A minibinder against a Blumeria NUDIX hydrolase domain protein

The surface this minibinder covered on its target, a NUDIX hydrolase domain protein from Blumeria, centred on a helix with exposed hydrophobic side chains and a lysine. Strands bordered it on one side, and the loop leaving the helix offered backbone groups for hydrogen bonding. All structures and binding effects described here were computed, not measured.

Target sequence: MMYRAFSQSLLRPGSRYLQTHITPQRPRAIVSSFICSPPGPNGEIKFAIFKRSQDVLKYRGKWAVCSGSIEPTDETPEAAARREIFEETRLCDSDIQLLLKTAPYNIRDVHLGLEWEIHSFAWRLTKGVKSIILDSEHTEYCFIEPEELRLFDHVPLLDVGMNKIFLDPNFEP

Starting binder sequence: DLAEFLALLQDVLAALRATSSFSEAQRDVERRVSERPGGEELEELLESARAILQAYTIEELEAMIERARRILRRRAR

Computed backbone of the complex, before any changes:
């Protein structure tokens, strides 16, 4: 149990049904990165999705984007996003260009009892298609158009996060 | 499917405009979604509607609806 005072975002109607007498857990702050390939000849936009391994603790074998916890040593959410991209794909800062950062937003996964505070980013590959080198927590990757996401067994609500990026009026790949 | 997502955005925006609290808006959008024909993936649509209601502002909904409409119009040509 956390010793800190209640987070204002965690007091909800009905929390008494969970029998908590206690500070609810704060949402976990994560970064989420949609890495876009250069537009195709017909202007199509594709972004990278990655299959999680069977050995991870959450969402085993499901498809996701580059993501991870913001750590205390990260100077900014953007720095955390760049660190996670490098760790998971080996793409360096010179390989990617920031296109968009959303305001942070929360997503609740009621089946896991978790709430995520998401700092979401879109990136462009700056040197064309490169071979991604996966870490041990991912087994496959591919670049898909947004409408293809429904063909994949993806983490819950990835489509909500995806559309918050790709329908943003400031998104210009 | 973008057309299906657009319909969901429109339901969330309509619920926010028709009500004066988050709990009222949530009940209103859940009613709208539950009244859709075909309902085979109802629980998934309800989860998405709740997430959109929680994650998107009215200004974002308005802008995203317009952009989604433009994309769909372009595809229909």

Every swap was in the binder, and residues numbered above 100 always belong to the target. At the start, the first of the binder's four helices laid Leu2 and Phe5 against target Leu167. The third crossed Val160 and reached the strands at Tyr105, Asn106 and Glu115. The fourth ran past Lys164 and Leu167 and met the loop beyond them.

Trial 1 made Y56F in the loop between binder helices 3 and 4. Tyr56 had rested against Val160 and Lys164 and hydrogen-bonded to their backbone. Once Y56F was in the sequence, predicted affinity was higher, and the variant became the current lead. Phe56 still touched both residues and added Tyr105, although binder Ala51 lost contact with Val160. Perhaps the ring settled better without a hydroxyl to satisfy.

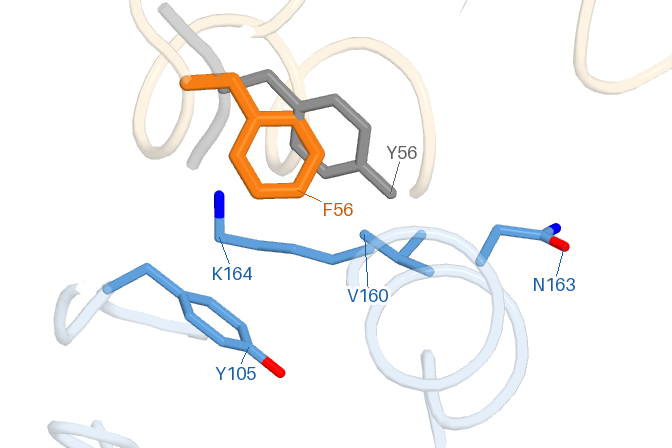
Y56F, with the old side chain in gray, the new one in orange, and target Tyr105, Val160 and Lys164 in blue. Throughout, dashed lines are the polar contacts of just the one model drawn; the text follows the consensus of the predictions, so the two can differ.

Trial 2 combined A55V, F56Y and A68I. Ala55, ending helix 3, had touched Tyr105, as had Phe56, while Ala68 in helix 4 lay on Leu167. The variant's predicted grip was far looser than before, and no reliable binding pose emerged. Tyrosine at 56 had been workable at the start, so I suspect crowding by one or both branched side chains.

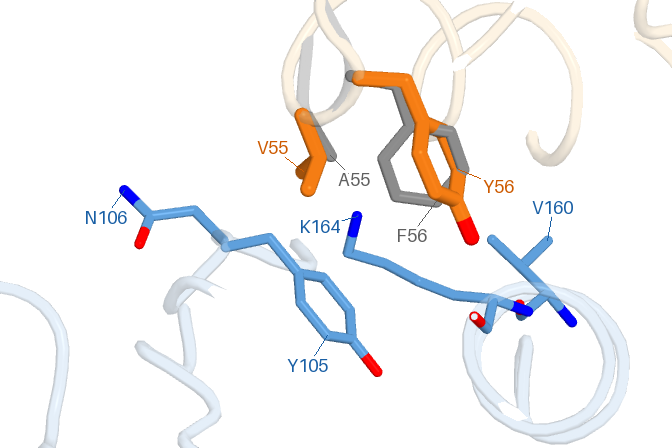
A55V and F56Y beside target Tyr105, Asn106, Val160 and Lys164.

Trial 3 tried R50N in helix 3, where Arg50 had no lasting contact with the target. Computed affinity following the swap turned out about the same, and the current lead stayed. Asn50 did not engage the target either, which probably explains the indifference.

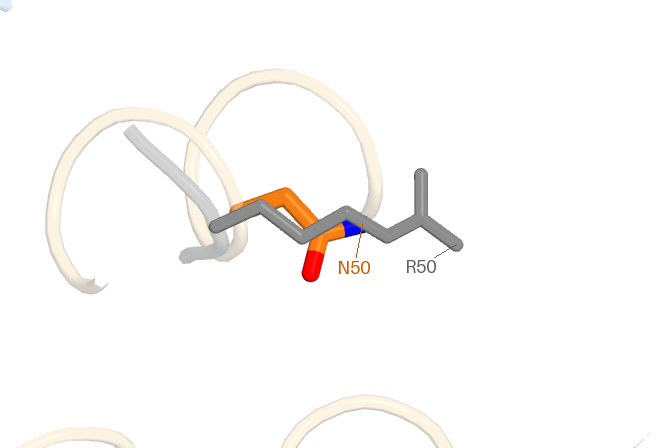
R50N, with no target residue near enough to be drawn.

Trial 4 brought Q26E, S48N and M64H. Gln26 in helix 2 had no regular partner, Ser48 in helix 3 only grazed Leu157, Asp159 and Val160, and Met64 in helix 4 lay across Lys164 and Leu167. The variant was predicted to be a better binder than the current lead and replaced it, carrying all three swaps forward with Y56F.

Asn48 hydrogen-bonded to Asp159 and leaned on Val160. His64 kept methionine's contacts, added Asp168 and hydrogen-bonded to the Lys164 backbone, while Glu26 remained uninvolved. Elsewhere, binder Ala51 regained Val160, Arg75 lost its packing against Glu147, and Glu44 came near the like-charged Asp159. The new hydrogen bonds plausibly outweighed those costs, but the gain could not be assigned to any single swap.

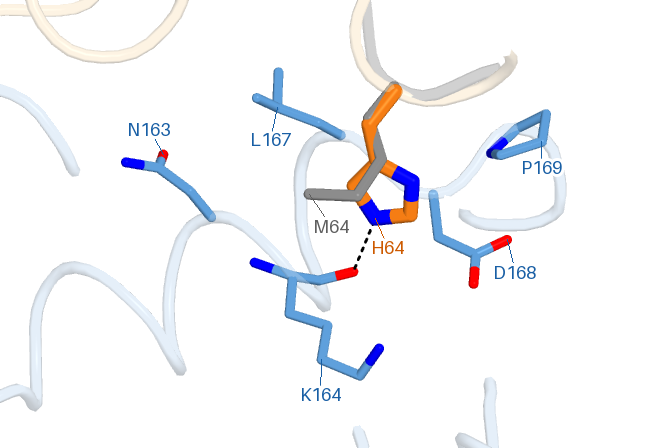
M64H among target Lys164, Leu167 and Asp168.

Trial 5 made E41D, Q54Y and H64Q. Glu41 sat in a loop without a target partner, Gln54 in helix 3 touched Asn106 and hydrogen-bonded to Glu115, and His64 held the Lys164 backbone. With these swaps, the complex was predicted to form far less readily. The binder found no dependable position, and the swaps at 54 and 64 were the likelier causes, since each replaced a hydrogen-bonding residue at the interface.

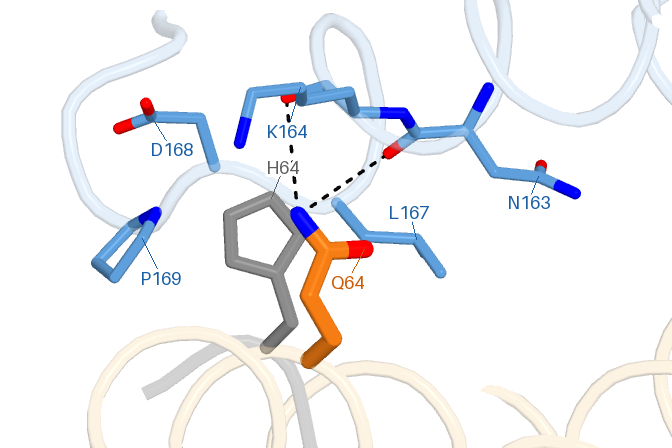
H64Q near target Lys164, Leu167 and Asp168.

Trial 6 repeated R50N on the current lead, where Arg50 still had no consistent partner. Recognition of the target was expected to continue essentially unaltered, and the swap was not kept. Asn50 stayed free, but the pose shifted and binder Gln54 lost Asn106 and Glu115. The contacts did not explain why that cost so little.

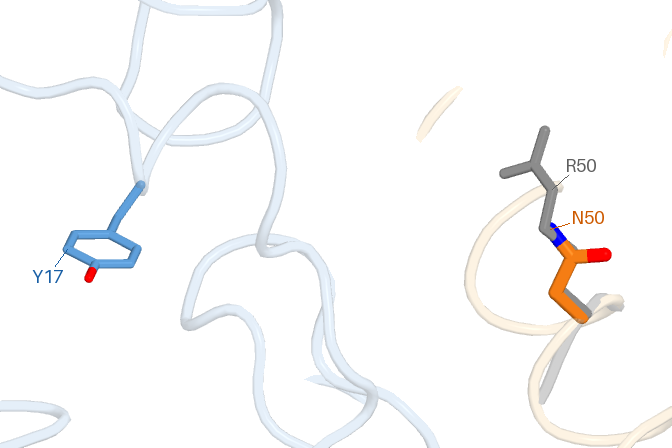
R50N with target Tyr17.

Trial 7 made Q54Y alone, replacing the glutamine that spanned Asn106 and Glu115. With Y at that position, predicted affinity was much lower. No credible pose remained, so this swap could by itself have accounted for trial 5. A rigid aromatic ring probably could not fit against the strands as the slender amide had.

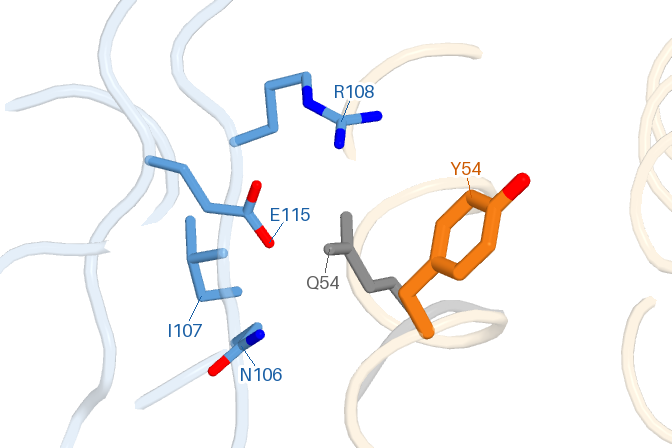
Q54Y facing target Asn106, Arg108 and Glu115.

Trial 8 combined L2M, E43V and A68T. Leu2 and Ala68 had both pressed on Leu167, whereas Glu43 in helix 3 had no stable contact. The variant's modelled grip was much looser than before. Met2 and Thr68 only brushed Leu167, and Val43 remained unengaged. In the shifted pose, binder Phe5 lost Val160, though Arg67 gained a hydrogen bond to the Pro169 backbone. Poorer hydrophobic cover of Leu167 seemed the likely cost.

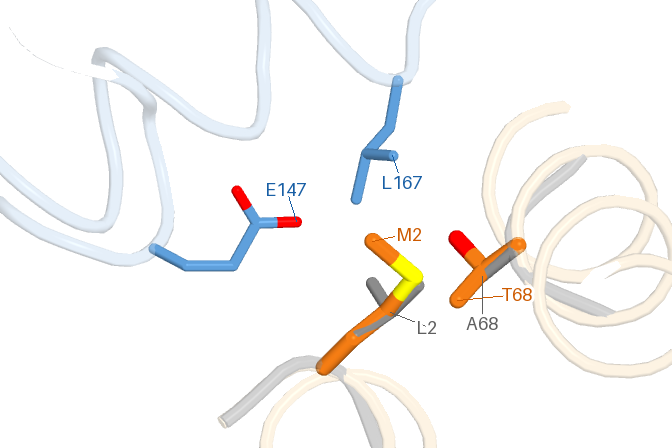
L2M and A68T around target Glu147 and Leu167.

Trial 9 made A55V, F56L and A63D. Ala55 had touched Tyr105 and made a backbone hydrogen bond to Lys164, Phe56 by now rested on Lys164 alone, and Ala63 in helix 4 met Pro169. Computed affinity turned out far lower, with no trustworthy pose. Valine may have crowded position 55, as suspected in trial 2, but losing the ring or putting a charge against proline could equally have hurt.

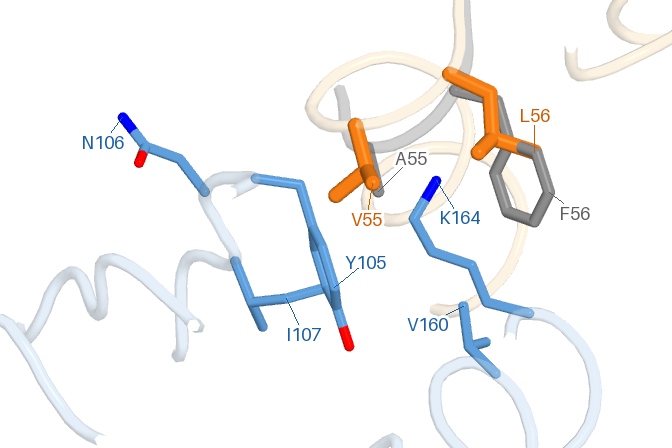
A55V and F56L beside target Tyr105, Val160 and Lys164.

Trial 10 made F5A in helix 1, where the phenyl ring had covered Val160, Asn163 and Leu167. The variant was predicted to be a far worse binder than the current lead and could not be placed with confidence. A methyl group cannot span successive turns of the target helix, so the swap presumably hollowed out the hydrophobic centre of the interface.

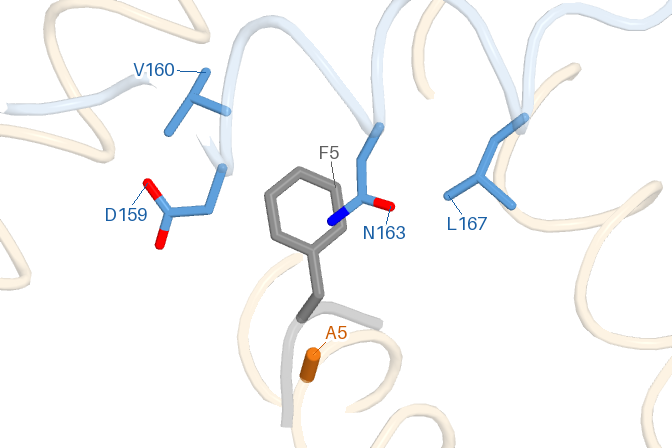
F5A opposite target Val160, Asn163 and Leu167.

Trial 11 brought E47M, F56M and E60D. Glu47 in helix 3 had hydrogen-bonded to His111, Phe56 lay against Lys164, and Glu60 in helix 4 formed a salt bridge with that lysine. After these swaps, the complex was expected to form much less readily, and no clear pose emerged. Methionine cannot stand in for a carboxylate or a flat ring, and aspartate has less reach than glutamate, so any of the three might have contributed.

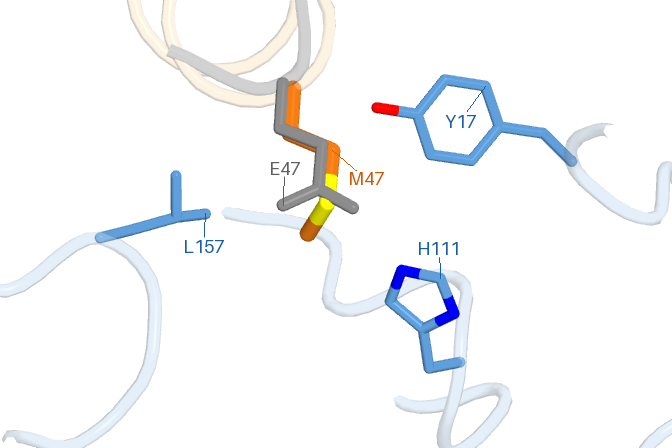
E47M near target Tyr17, His111 and Leu157.

Trial 12 made H64Q alone. His64 had lain against Lys164, Leu167 and Asp168 while bonding to the lysine's backbone. Predicted recognition of the target deteriorated sharply. Gln64 kept only Leu167, and as the binder moved, Ala51 lost Val160, Gln54 lost Asn106, and Ala55 lost its hydrogen bond to Lys164. Methionine had served here without a hydrogen bond, so glutamine's shortcoming may have been its poorer packing along the lysine.

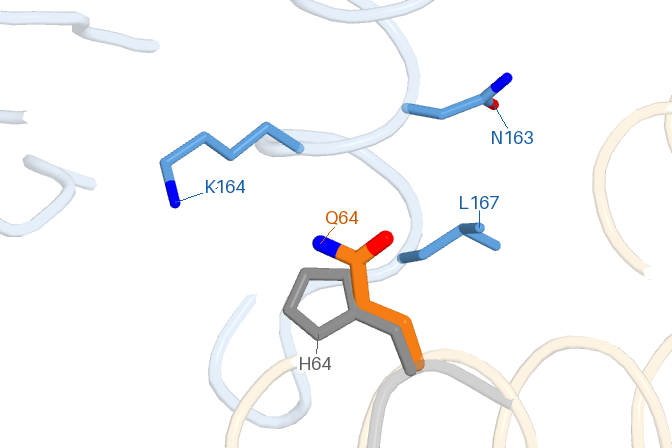
H64Q with target Asn163, Lys164 and Leu167.

Trial 13 combined E47D, R50Y and R75Y. Glu47 had bonded to His111, Arg50 was unpartnered, and Arg75, late in helix 4, formed a salt bridge with Glu147. Once these swaps were in, predicted affinity was far lower, and no pose was reliable. Shortening residue 47 or removing the charge at 75 could have broken a peripheral tether, though neither was tried alone.

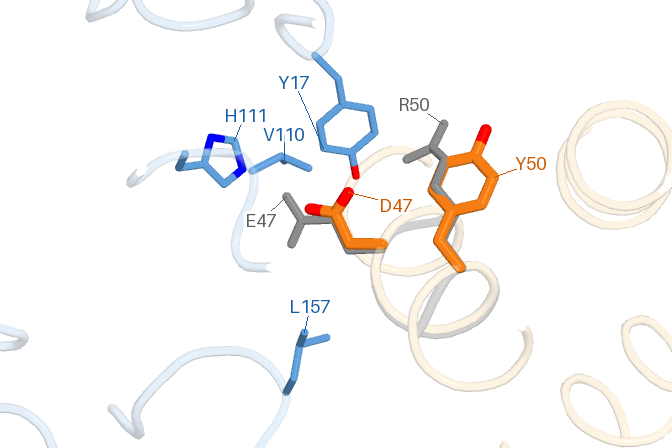
E47D and R50Y near target Tyr17, Val110 and His111.

Trial 14 made F5Y, L9W and Q54K. Phe5 had covered Val160, Asn163 and Leu167, Leu9 one turn along had just skimmed Leu167, and Gln54 held Asn106 and Glu115. The variant's computed grip was far looser than before.

In the altered pose, Trp9 lay on Asn163 and Leu167, while Tyr5 and Ala68 were both off Leu167. Lys54 formed a salt bridge with Glu115 but no longer touched Asn106. The bulky indole may have displaced the original packing, though the swaps were not separated. Attractive new contacts evidently did not guarantee a better prediction.

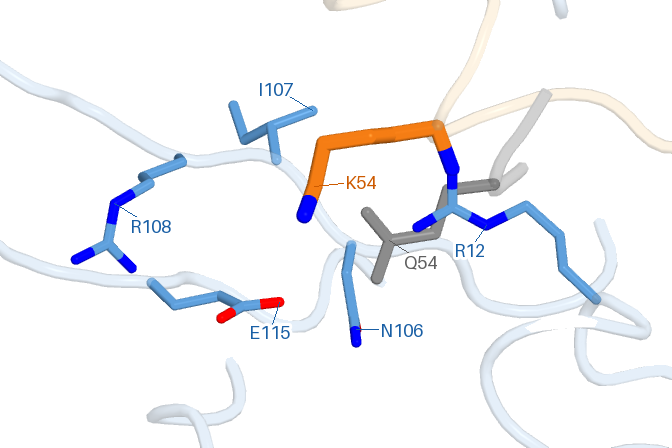
Q54K facing target Asn106, Arg108 and Glu115.

Trial 15 tried R50F, again replacing the unpartnered arginine of helix 3. Predicted affinity turned out roughly unchanged, and the current lead stayed. The pose moved, Phe50 touched target Gly14, and binder Arg75 regained packing against Glu147. These contacts were probably too peripheral to matter, consistent with the neutral result for asparagine.

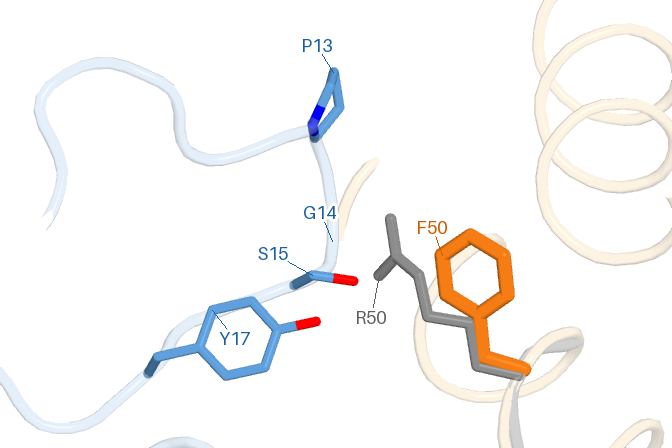
R50F beside target Pro13, Gly14, Ser15 and Tyr17.

Trial 16 made N48E, where asparagine had hydrogen-bonded to Asp159 and leaned on Val160. The variant was modelled as a much worse binder than the current lead, with no convincing pose. Glutamate is longer, lacks the amide donor and would bring negative charge toward Asp159, already close to binder Glu44. Repulsion would fit with neutral serine and asparagine both having been accepted.

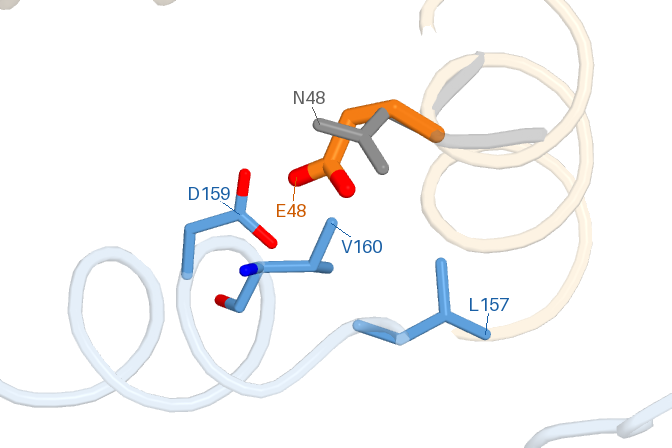
N48E near target Leu157, Asp159 and Val160.

Trial 17 brought L2Y, R50K and R67E. Leu2 had touched Leu167, Arg50 was free, and Arg67 in helix 4 lay over Leu167 while hydrogen-bonding to the backbone of Asp168 and Phe171. With these swaps, the complex was predicted to form far less readily, and its geometry was uncertain. I suspect R67E, because glutamate cannot donate hydrogen bonds to backbone carbonyls, but tyrosine could also have crowded Leu167.

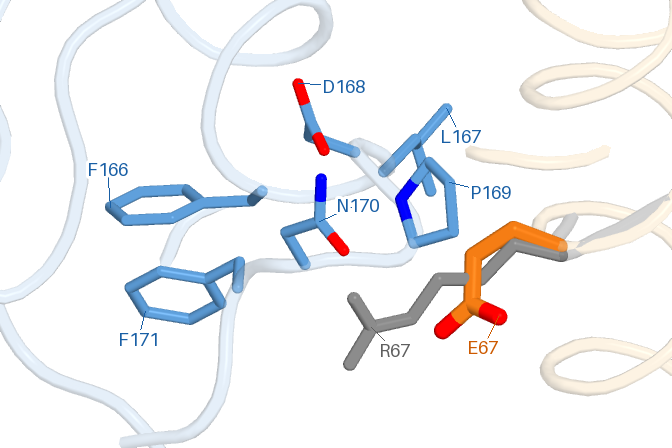
R67E beside target Leu167, Asp168, Pro169 and Phe171.

Trial 18 combined E30D, N48S and Q54R. Glu30 in helix 2 had no regular contact, Asn48 bonded to Asp159, and Gln54 spanned Asn106 and Glu115. Recognition of the target was expected to deteriorate greatly, and no dependable pose appeared. Serine at 48 had been workable earlier, which cast suspicion on Arg54, perhaps too long for its site, without proving the case.

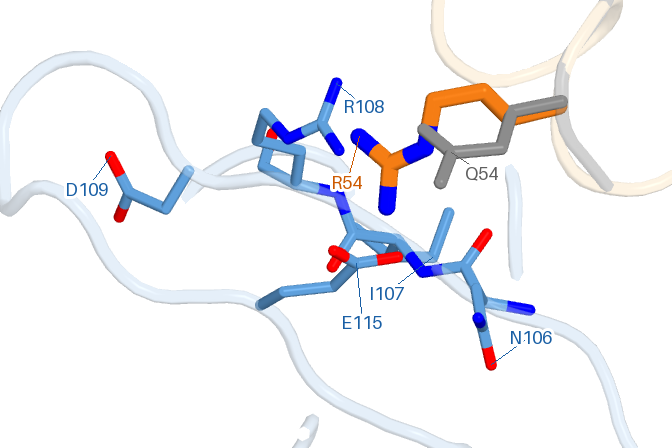
Q54R facing target Asn106, Arg108 and Glu115.

The best design overall came from trial 4 and carried Q26E, S48N, Y56F and M64H. It was predicted to bind better than the starting design, through a confidently modelled interface.

Final binder sequence: DLAEFLALLQDVLAALRATSSFSEAERDVERRVSERPGGEELEELLENARAILQAFTIEELEAHIERARRILRRRAR

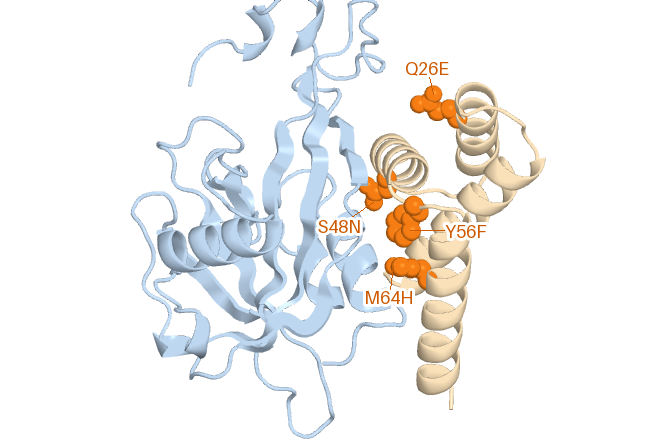
The final complex, with the target in pale blue, the binder in pale orange, and side chains that differ from the start as orange spheres.

Against this target, the predictions favored close hydrophobic cover of Val160 and Leu167, with binder Phe5 at the centre and Leu2, Ile52 and the small alanines at 51 and 68 around it. Near Lys164 they preferred phenylalanine to tyrosine at binder position 56 and histidine to glutamine at 64, alongside Ala55 and the Glu60 salt bridge. Neutral amides suited positions 48 and 54, opposite Asp159 and Glu115. At the rim, the favored design kept Glu47 for His111, Arg67 for the loop backbone and Arg75 for Glu147, while position 50 was indifferent to the single swaps tried.

The clearest things to avoid, by these predictions, were stripping the ring from position 5 and placing an acid at 48, tyrosine at 54 or glutamine at 64. Enlarging the interface alanines or altering the charged rim also looked unfavorable, though that evidence came only from combined swaps.